Interviewer: What is the target?

Designer: A bacterial SnoaL-like domain-containing protein, possibly just one domain of it. The binder, a nanobody, sits on a mostly helical surface with adjoining loops. All structures and binding outcomes here are computed, not measured.

Interviewer: The target sequence is: MSMENQKDITLQFNEAITNQDIDGLAVLMTDDHVFIDSANTEFRGKDKALQAWQGFFEAFPEYKNVFDQVEAKTDTVVILGHSICPSNKELDGPAIWTAKVEGDKLAEWRVYEDTSENRKKLGIAG

The starting nanobody, our first baseline, is: QVQLQESGGGLVQAGGSLRLSCAVSGSISSLLSVGWYRQAPGKQREFVASIYSTGRTLYRDSVKGRFTISRDNAKNTVYLQMNSLKPEDTAVYYCNARPPRSERTKGSERYWGQGTQVTVSS

Numbering is sequential along each chain, with no antibody scheme. Which target residues form the site?

Designer: Helices supply Gln12, Glu15, Ala16, Thr18, Asn19, Asp23, Gly24, Val27 and Leu28. Loops add Gln20, Asp21 and Asp104, and a strand adds Lys105. Every substitution is in the nanobody.

Interviewer: Take Arg56Met+Leu58Phe, in CDR2. Arg56 forms a salt bridge with target Asp8 and touches Leu11, while Leu58 rests on target Gly24 and Leu28. Is this a predicted improvement or a regression?

Designer: An improvement, and the new baseline. Met56 lies against target Gln12 and Glu15, and Phe58 covers Gln12, Ala16, Gly24, Val27 and Leu28. The binder's Tyr52 gains packing on target Asp21, while its Thr54 loses Glu15. Broader nonpolar contact probably outweighs the lost salt bridge, though neither substitution can take sole credit.

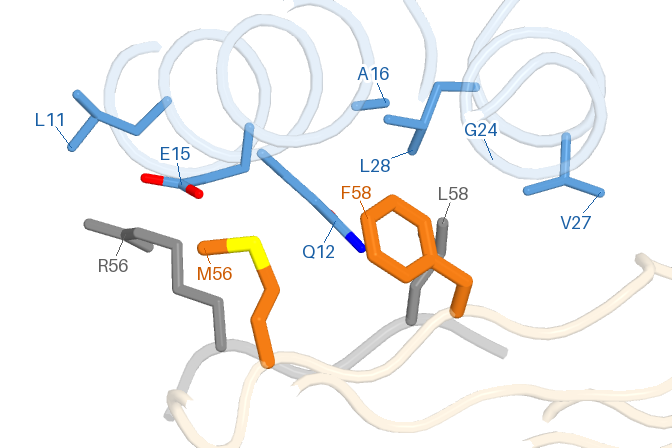
Arg56Met+Leu58Phe near target Gln12, Glu15, Gly24 and Leu28, with old side chains gray, new ones orange and target residues blue. The close-ups each come from a single predicted structure, whose polar contacts are dashed; only those that persist from model to model count as bonds in the text.

Interviewer: In CDR2, Tyr52 touches target Glu15 and Asn19 and hydrogen-bonds to Asp21, and Phe58 covers the patch around Gly24. Is complex formation predicted to be favoured or disfavoured by Tyr52Lys+Phe58Leu?

Designer: Strongly disfavoured, so the baseline stays. No reliable binding arrangement emerges. Removing both rings may cost too much packing, but this mutant can't apportion the blame.

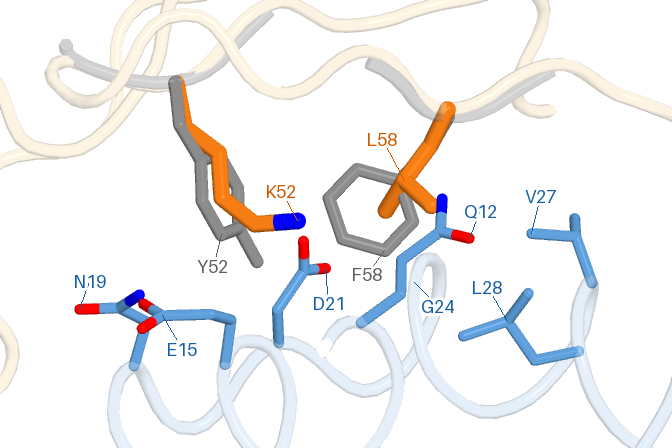
Tyr52Lys+Phe58Leu, overlaid on the earlier pose, near target Glu15, Asp21 and Leu28.

Interviewer: Ser50 in CDR2 grazes target Asp21, and Arg104 in CDR3 grazes target Asn19. Is Ser50Lys+Arg104Gln modelled to bind more tightly or more loosely?

Designer: About equally, and it isn't kept. Lys50 forms a salt bridge with Asp21, while Gln104 finds no stable partner. The bridge may only just repay the cost of stripping water from its charges, or the two changes may cancel.

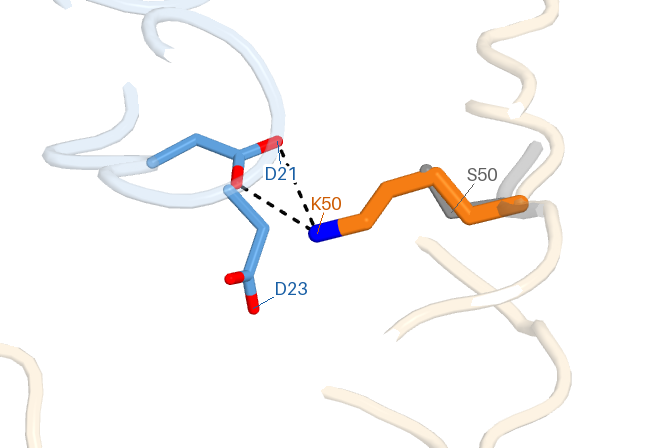
Ser50Lys beside target Asp21 and Asp23.

Interviewer: Leu32 in CDR1 leans on target Asn19. True or false: Leu32Asn is expected to favour binding.

Designer: True, and it joins the baseline. Asn32 hydrogen-bonds to Asn19. An amide can both donate and accept hydrogen bonds, so it probably suits this polar neighbour better than leucine does.

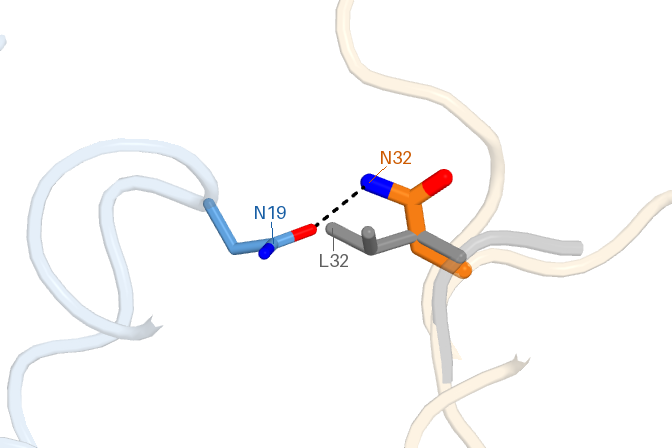
Leu32Asn beside target Asn19.

Interviewer: Phe58 spans target Gln12, Ala16, Gly24, Val27 and Leu28. Does Phe58Pro come out as a predicted improvement or regression?

Designer: A large regression, with no dependable docked model, so Phe58 stays. Proline is probably too small to cover the patch, and it may also distort the binder's backbone.

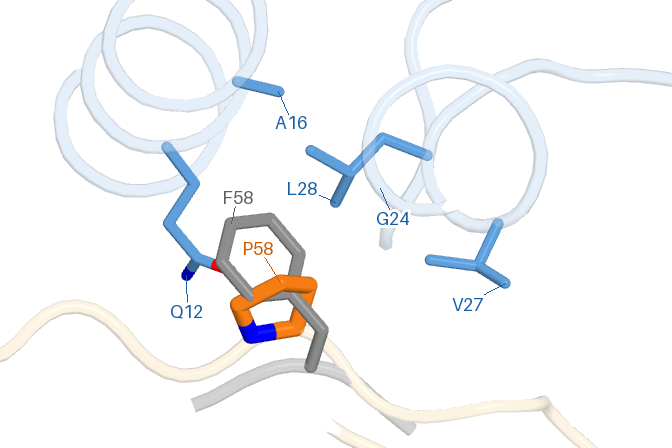
Phe58Pro with target Ala16, Gly24, Val27 and Leu28.

Interviewer: And Phe58Arg, replacing the ring on that same patch? Does the model favour or disfavour the complex?

Designer: It heavily disfavours it, and the mutant is dropped. Again the nanobody can't be placed with confidence. Target Asp21 and Asp23 are nearby, but the patch itself is largely nonpolar and probably a poor place for a charge.

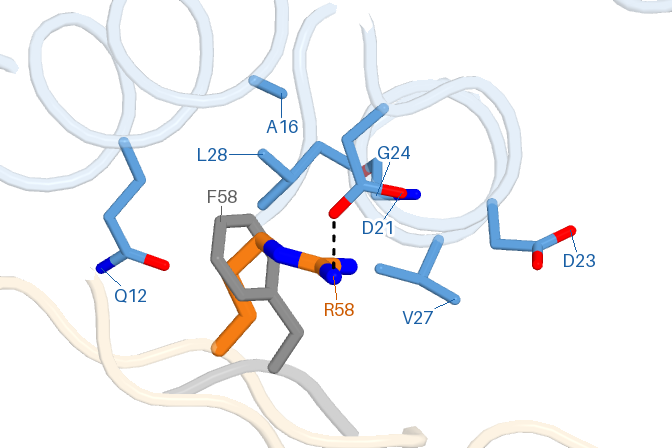
Phe58Arg with target Asp21, Asp23, Gly24 and Leu28.

Interviewer: Tyr52 now touches target Ala16 as well as Glu15, Asn19 and Asp21. Arg101 in CDR3 hydrogen-bonds to the backbone of target Thr18 and Tyr63, and touches Gln20 and Glu62. Is predicted binding tighter or looser with Tyr52Gln+Arg101Tyr?

Designer: Far looser, with no trustworthy pose, so neither is kept. Glutamine lacks the broad face of Tyr52, and tyrosine is unlikely to reproduce arginine's backbone bonds. Either could matter.

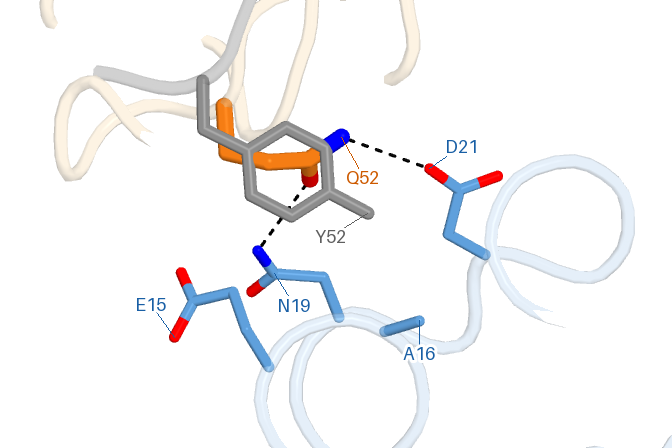
Tyr52Gln with target Glu15, Ala16, Asn19 and Asp21.

Interviewer: Thr57 in CDR2 hydrogen-bonds through its backbone to target Gln12. True or false: the prediction has Thr57Val helping binding.

Designer: False, predicted binding is essentially unaffected, and Thr57 remains. Valine makes the same backbone bond, which suggests that threonine's hydroxyl contributes little.

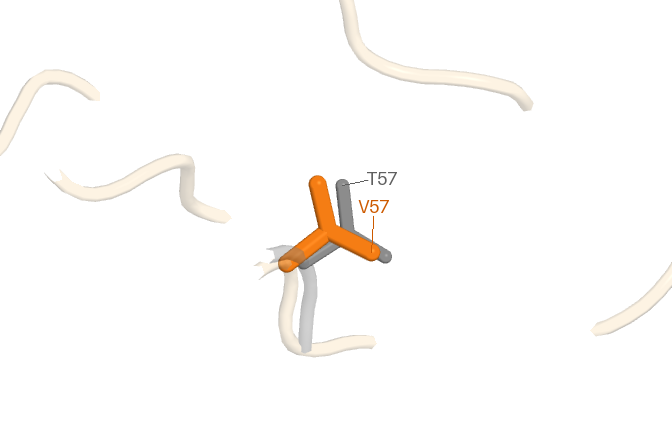
Thr57Val, with no target residue close enough to be drawn.

Interviewer: Back to Tyr52, with its packing from target Glu15 to Asn19 and its bond to Asp21. Is Tyr52Asp a computed improvement or regression?

Designer: A large regression, and it is discarded. Asp52 hydrogen-bonds to Asn19 but puts a negative charge against Glu15, and the Ala16 and Asp21 contacts disappear. The binder's Arg98 also loses a bond to the backbone of target Asn19. Repulsion probably compounds the loss of the ring.

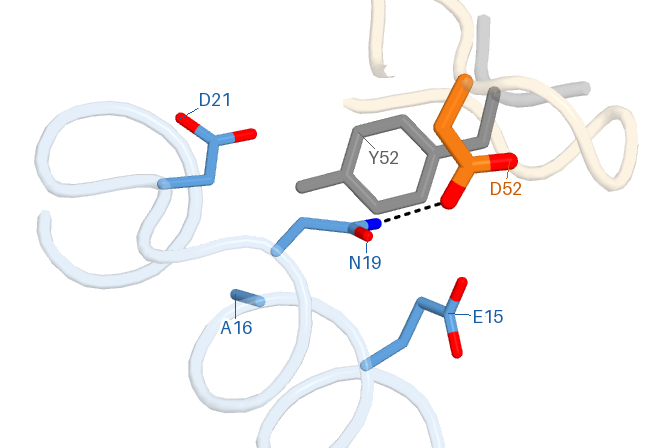
Tyr52Asp with target Glu15, Ala16, Asn19 and Asp21.

Interviewer: Tyr52Phe+Phe58Tyr removes a hydroxyl from the ring bonded to target Asp21 and adds one to the ring over Val27 and Leu28. Is the complex predicted to be favoured or disfavoured?

Designer: Strongly disfavoured, so the baseline holds. No convincing pose is found even though both positions remain aromatic. Phe52 cannot make the hydrogen bond, and Tyr58 may force a polar group onto a nonpolar surface, but the effects aren't separated.

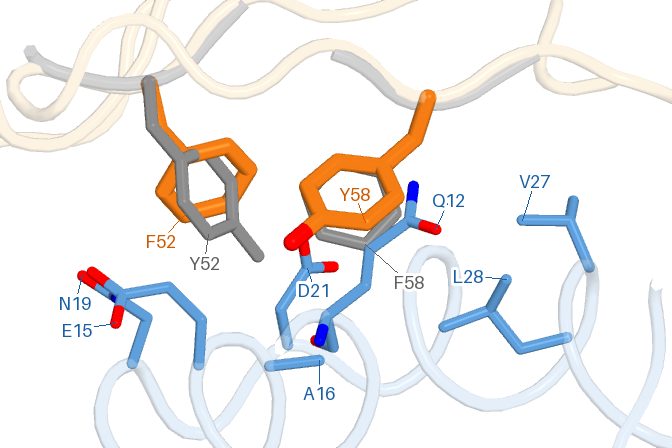
Tyr52Phe+Phe58Tyr, overlaid on the earlier pose, near target Asp21, Val27 and Leu28.

Interviewer: In the current baseline, the binder's Arg104 hydrogen-bonds to the backbone of target Asn19. Should we expect tighter or looser binding from Arg104Tyr?

Designer: Tighter in the prediction, and it is carried forward. Yet Tyr104 makes no lasting contact with the target in this model, so the contacts don't explain the gain.

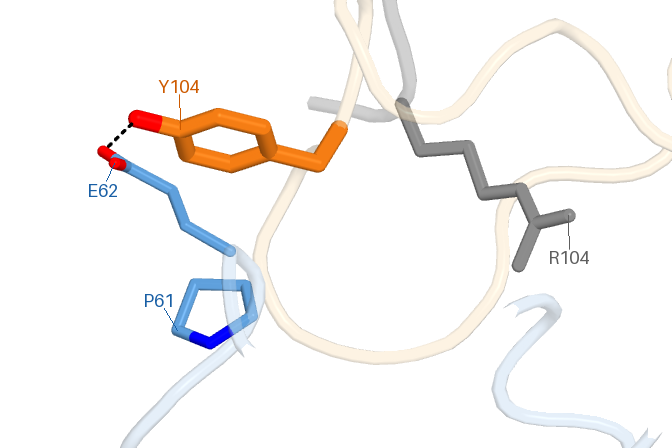
Arg104Tyr near target Pro61 and Glu62, with the old binder overlaid on the new pose.

Interviewer: Met56 lies on target Gln12 and Glu15. Arg101 now touches target Gln20 and bonds to the backbone of Pro61. True or false: Met56Leu+Arg101Thr is predicted to favour binding.

Designer: True, and both enter the baseline. Leu56 keeps methionine's partners, while Thr101 gives up the backbone bond and nestles against Asn19 and Gln20. Less flexible side chains may cost less to hold in place, though the gain belongs to the pair.

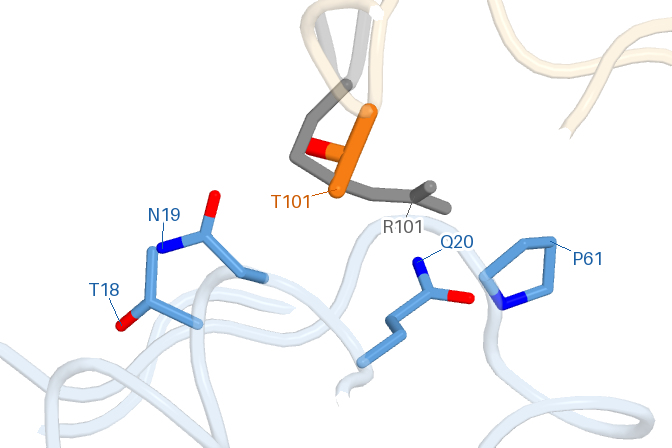
Arg101Thr with target Thr18, Asn19, Gln20 and Pro61.

Interviewer: Leu56 contacts target Gln12 and Glu15, and Tyr104 now rests on target Gln20. Is Leu56Met+Tyr104Trp modelled as an improvement or a regression?

Designer: Neither, it performs on par and isn't adopted. Met56 also reaches target Leu11, and Trp104 stays on Gln20. Both positions seem to tolerate a chemically similar replacement.

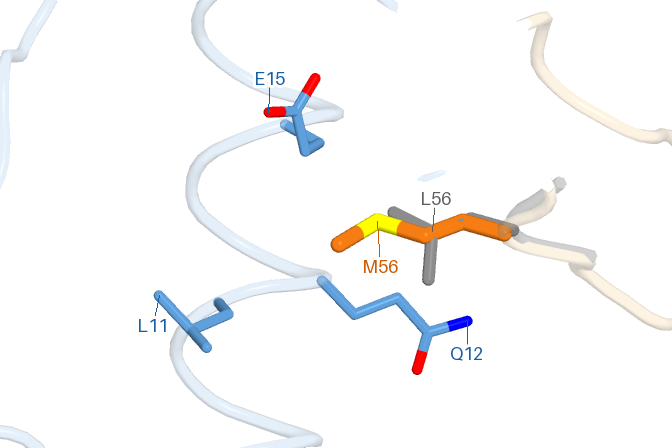
Leu56Met with target Leu11, Gln12 and Glu15.

Interviewer: What about Tyr52Lys alone, replacing the ring that lies between target Glu15 and Asp21? Favoured or disfavoured in the prediction?

Designer: Heavily disfavoured, with no credible pose, so Tyr52 stays. Lysine complements those acids in charge, but apparently that cannot replace the shape and hydrogen bond of tyrosine.

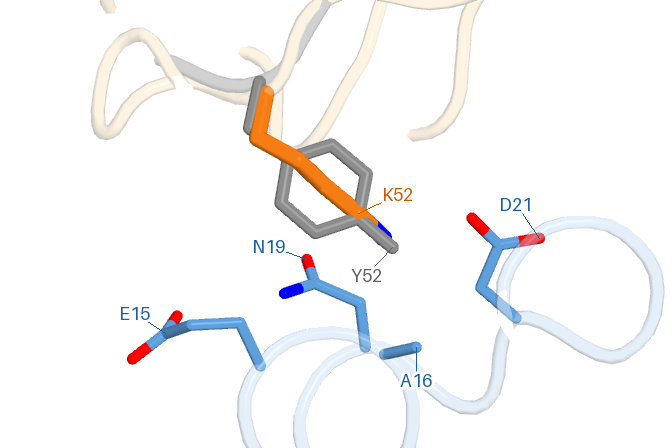
Tyr52Lys, overlaid on the earlier pose, with target Glu15, Ala16, Asn19 and Asp21.

Interviewer: Tyr52Lys+Arg110Lys replaces that ring and also a CDR3 arginine that forms a salt bridge with target Asp23. Is modelled binding tighter or looser?

Designer: Far looser, and the baseline stands. The placement is again uncertain. Tyr52Lys does this by itself, so we learn little about Lys110.

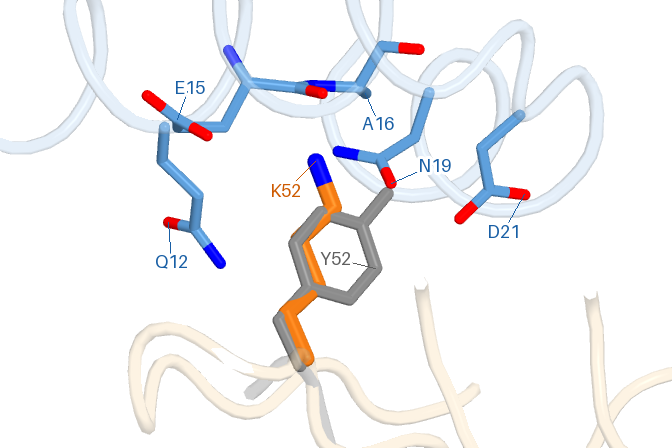
Tyr52Lys, overlaid on the earlier pose, near target Gln12, Glu15, Asn19 and Asp21.

Interviewer: Arg98 in CDR3 now only brushes target Asn19, Gln20 and Asp21. True or false: Arg98Ile should favour binding in the model.

Designer: False, it is predicted to hurt badly, and Arg98 is retained. Ile98 has no consistent target contact. Losing such light contacts hardly explains the drop. Arginine may support the CDR3 shape or offset the site's negative charge.

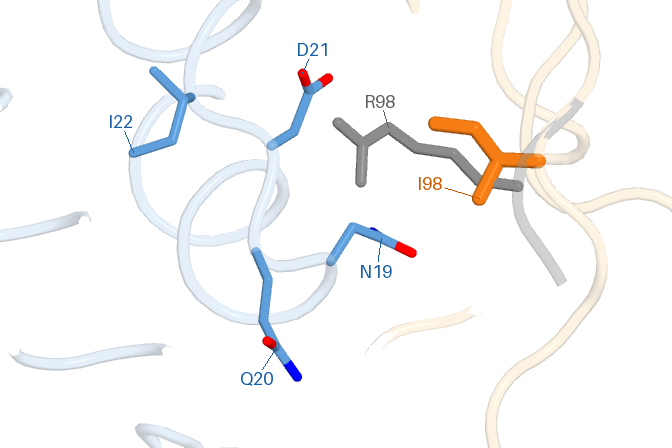
Arg98Ile with target Asn19, Gln20, Asp21 and Ile22.

Interviewer: Thr57 has its backbone bond to target Gln12, and Phe58 covers the Gly24 patch. Is Thr57His+Phe58Gln a predicted improvement or regression?

Designer: A large regression, with no reliable complex, so both are dropped. A polar glutamine on that patch would fit the other losses at position 58, although His57 could contribute.

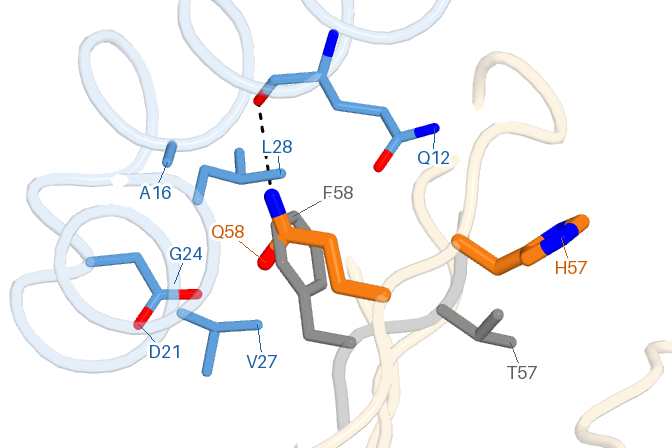
Thr57His+Phe58Gln near target Gln12, Gly24, Val27 and Leu28.

Interviewer: Leu56 sits against target Gln12 and Glu15. Is complex formation computed to be favoured or disfavoured by Leu56Glu?

Designer: Strongly disfavoured, and Leu56 stays. The mutant has no well-defined pose. Glutamate probably repels Glu15, where uncharged leucine and methionine both pack comfortably.

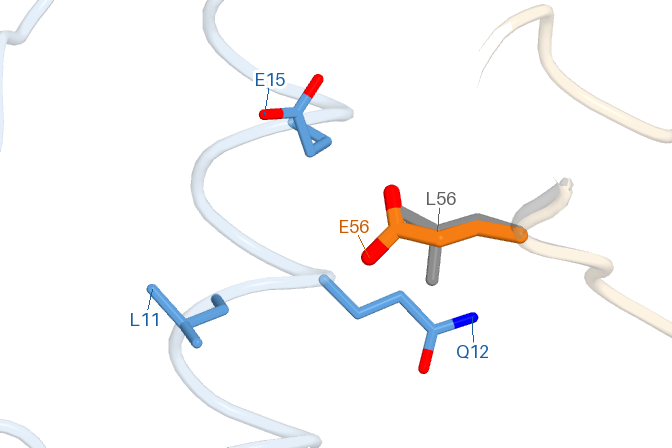
Leu56Glu, overlaid on the earlier pose, with target Leu11, Gln12 and Glu15.

Interviewer: Which design is best overall?

Designer: The one carrying Leu32Asn+Arg56Leu+Leu58Phe+Arg101Thr+Arg104Tyr. It is predicted to bind far better than the start, with a confidently modelled interface.

Its sequence is: QVQLQESGGGLVQAGGSLRLSCAVSGSISSLNSVGWYRQAPGKQREFVASIYSTGLTFYRDSVKGRFTISRDNAKNTVYLQMNSLKPEDTAVYYCNARPPTSEYTKGSERYWGQGTQVTVSS

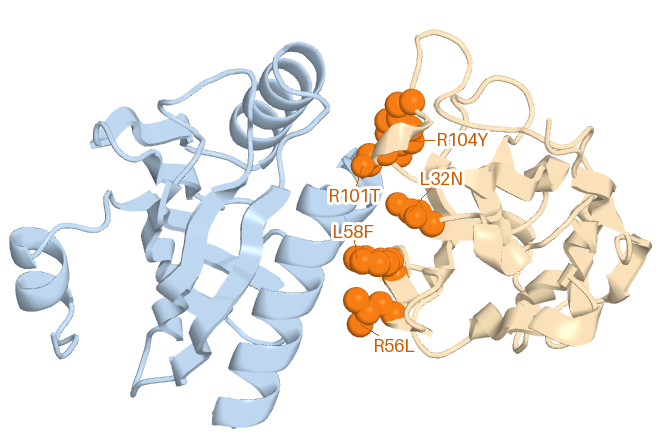
The final complex, with the target pale blue, the binder pale orange and side chains that differ from the start as orange spheres.

Interviewer: So what does this target want from a binder?

Designer: The predictions favour two particular rings in CDR2: Tyr52, packing along the helix and hydrogen-bonding to target Asp21, and Phe58, covering target Ala16, Gly24, Val27 and Leu28. Every mutant that replaces either in the baseline fares far worse. Beside them, position 56 suits leucine or methionine, and position 57 bonds through its backbone with either threonine or valine.

Around target Asn19 and Gln20, they favour a hydrogen-bonding Asn32, a compact Thr101, an aromatic residue at 104 and the original Arg98. The binder's Tyr37 and Arg110 engage target Asp23, and its Phe47 rests on Asp23 and Val27. Its Asp61 and Lys64 pair with target Lys105 and Asp104, respectively. None of those five is varied alone, so their weight is uncertain.

The predictions argue against acids near target Glu15, against proline or polar side chains at 58, and against trading Tyr52 for a charge, even a complementary one.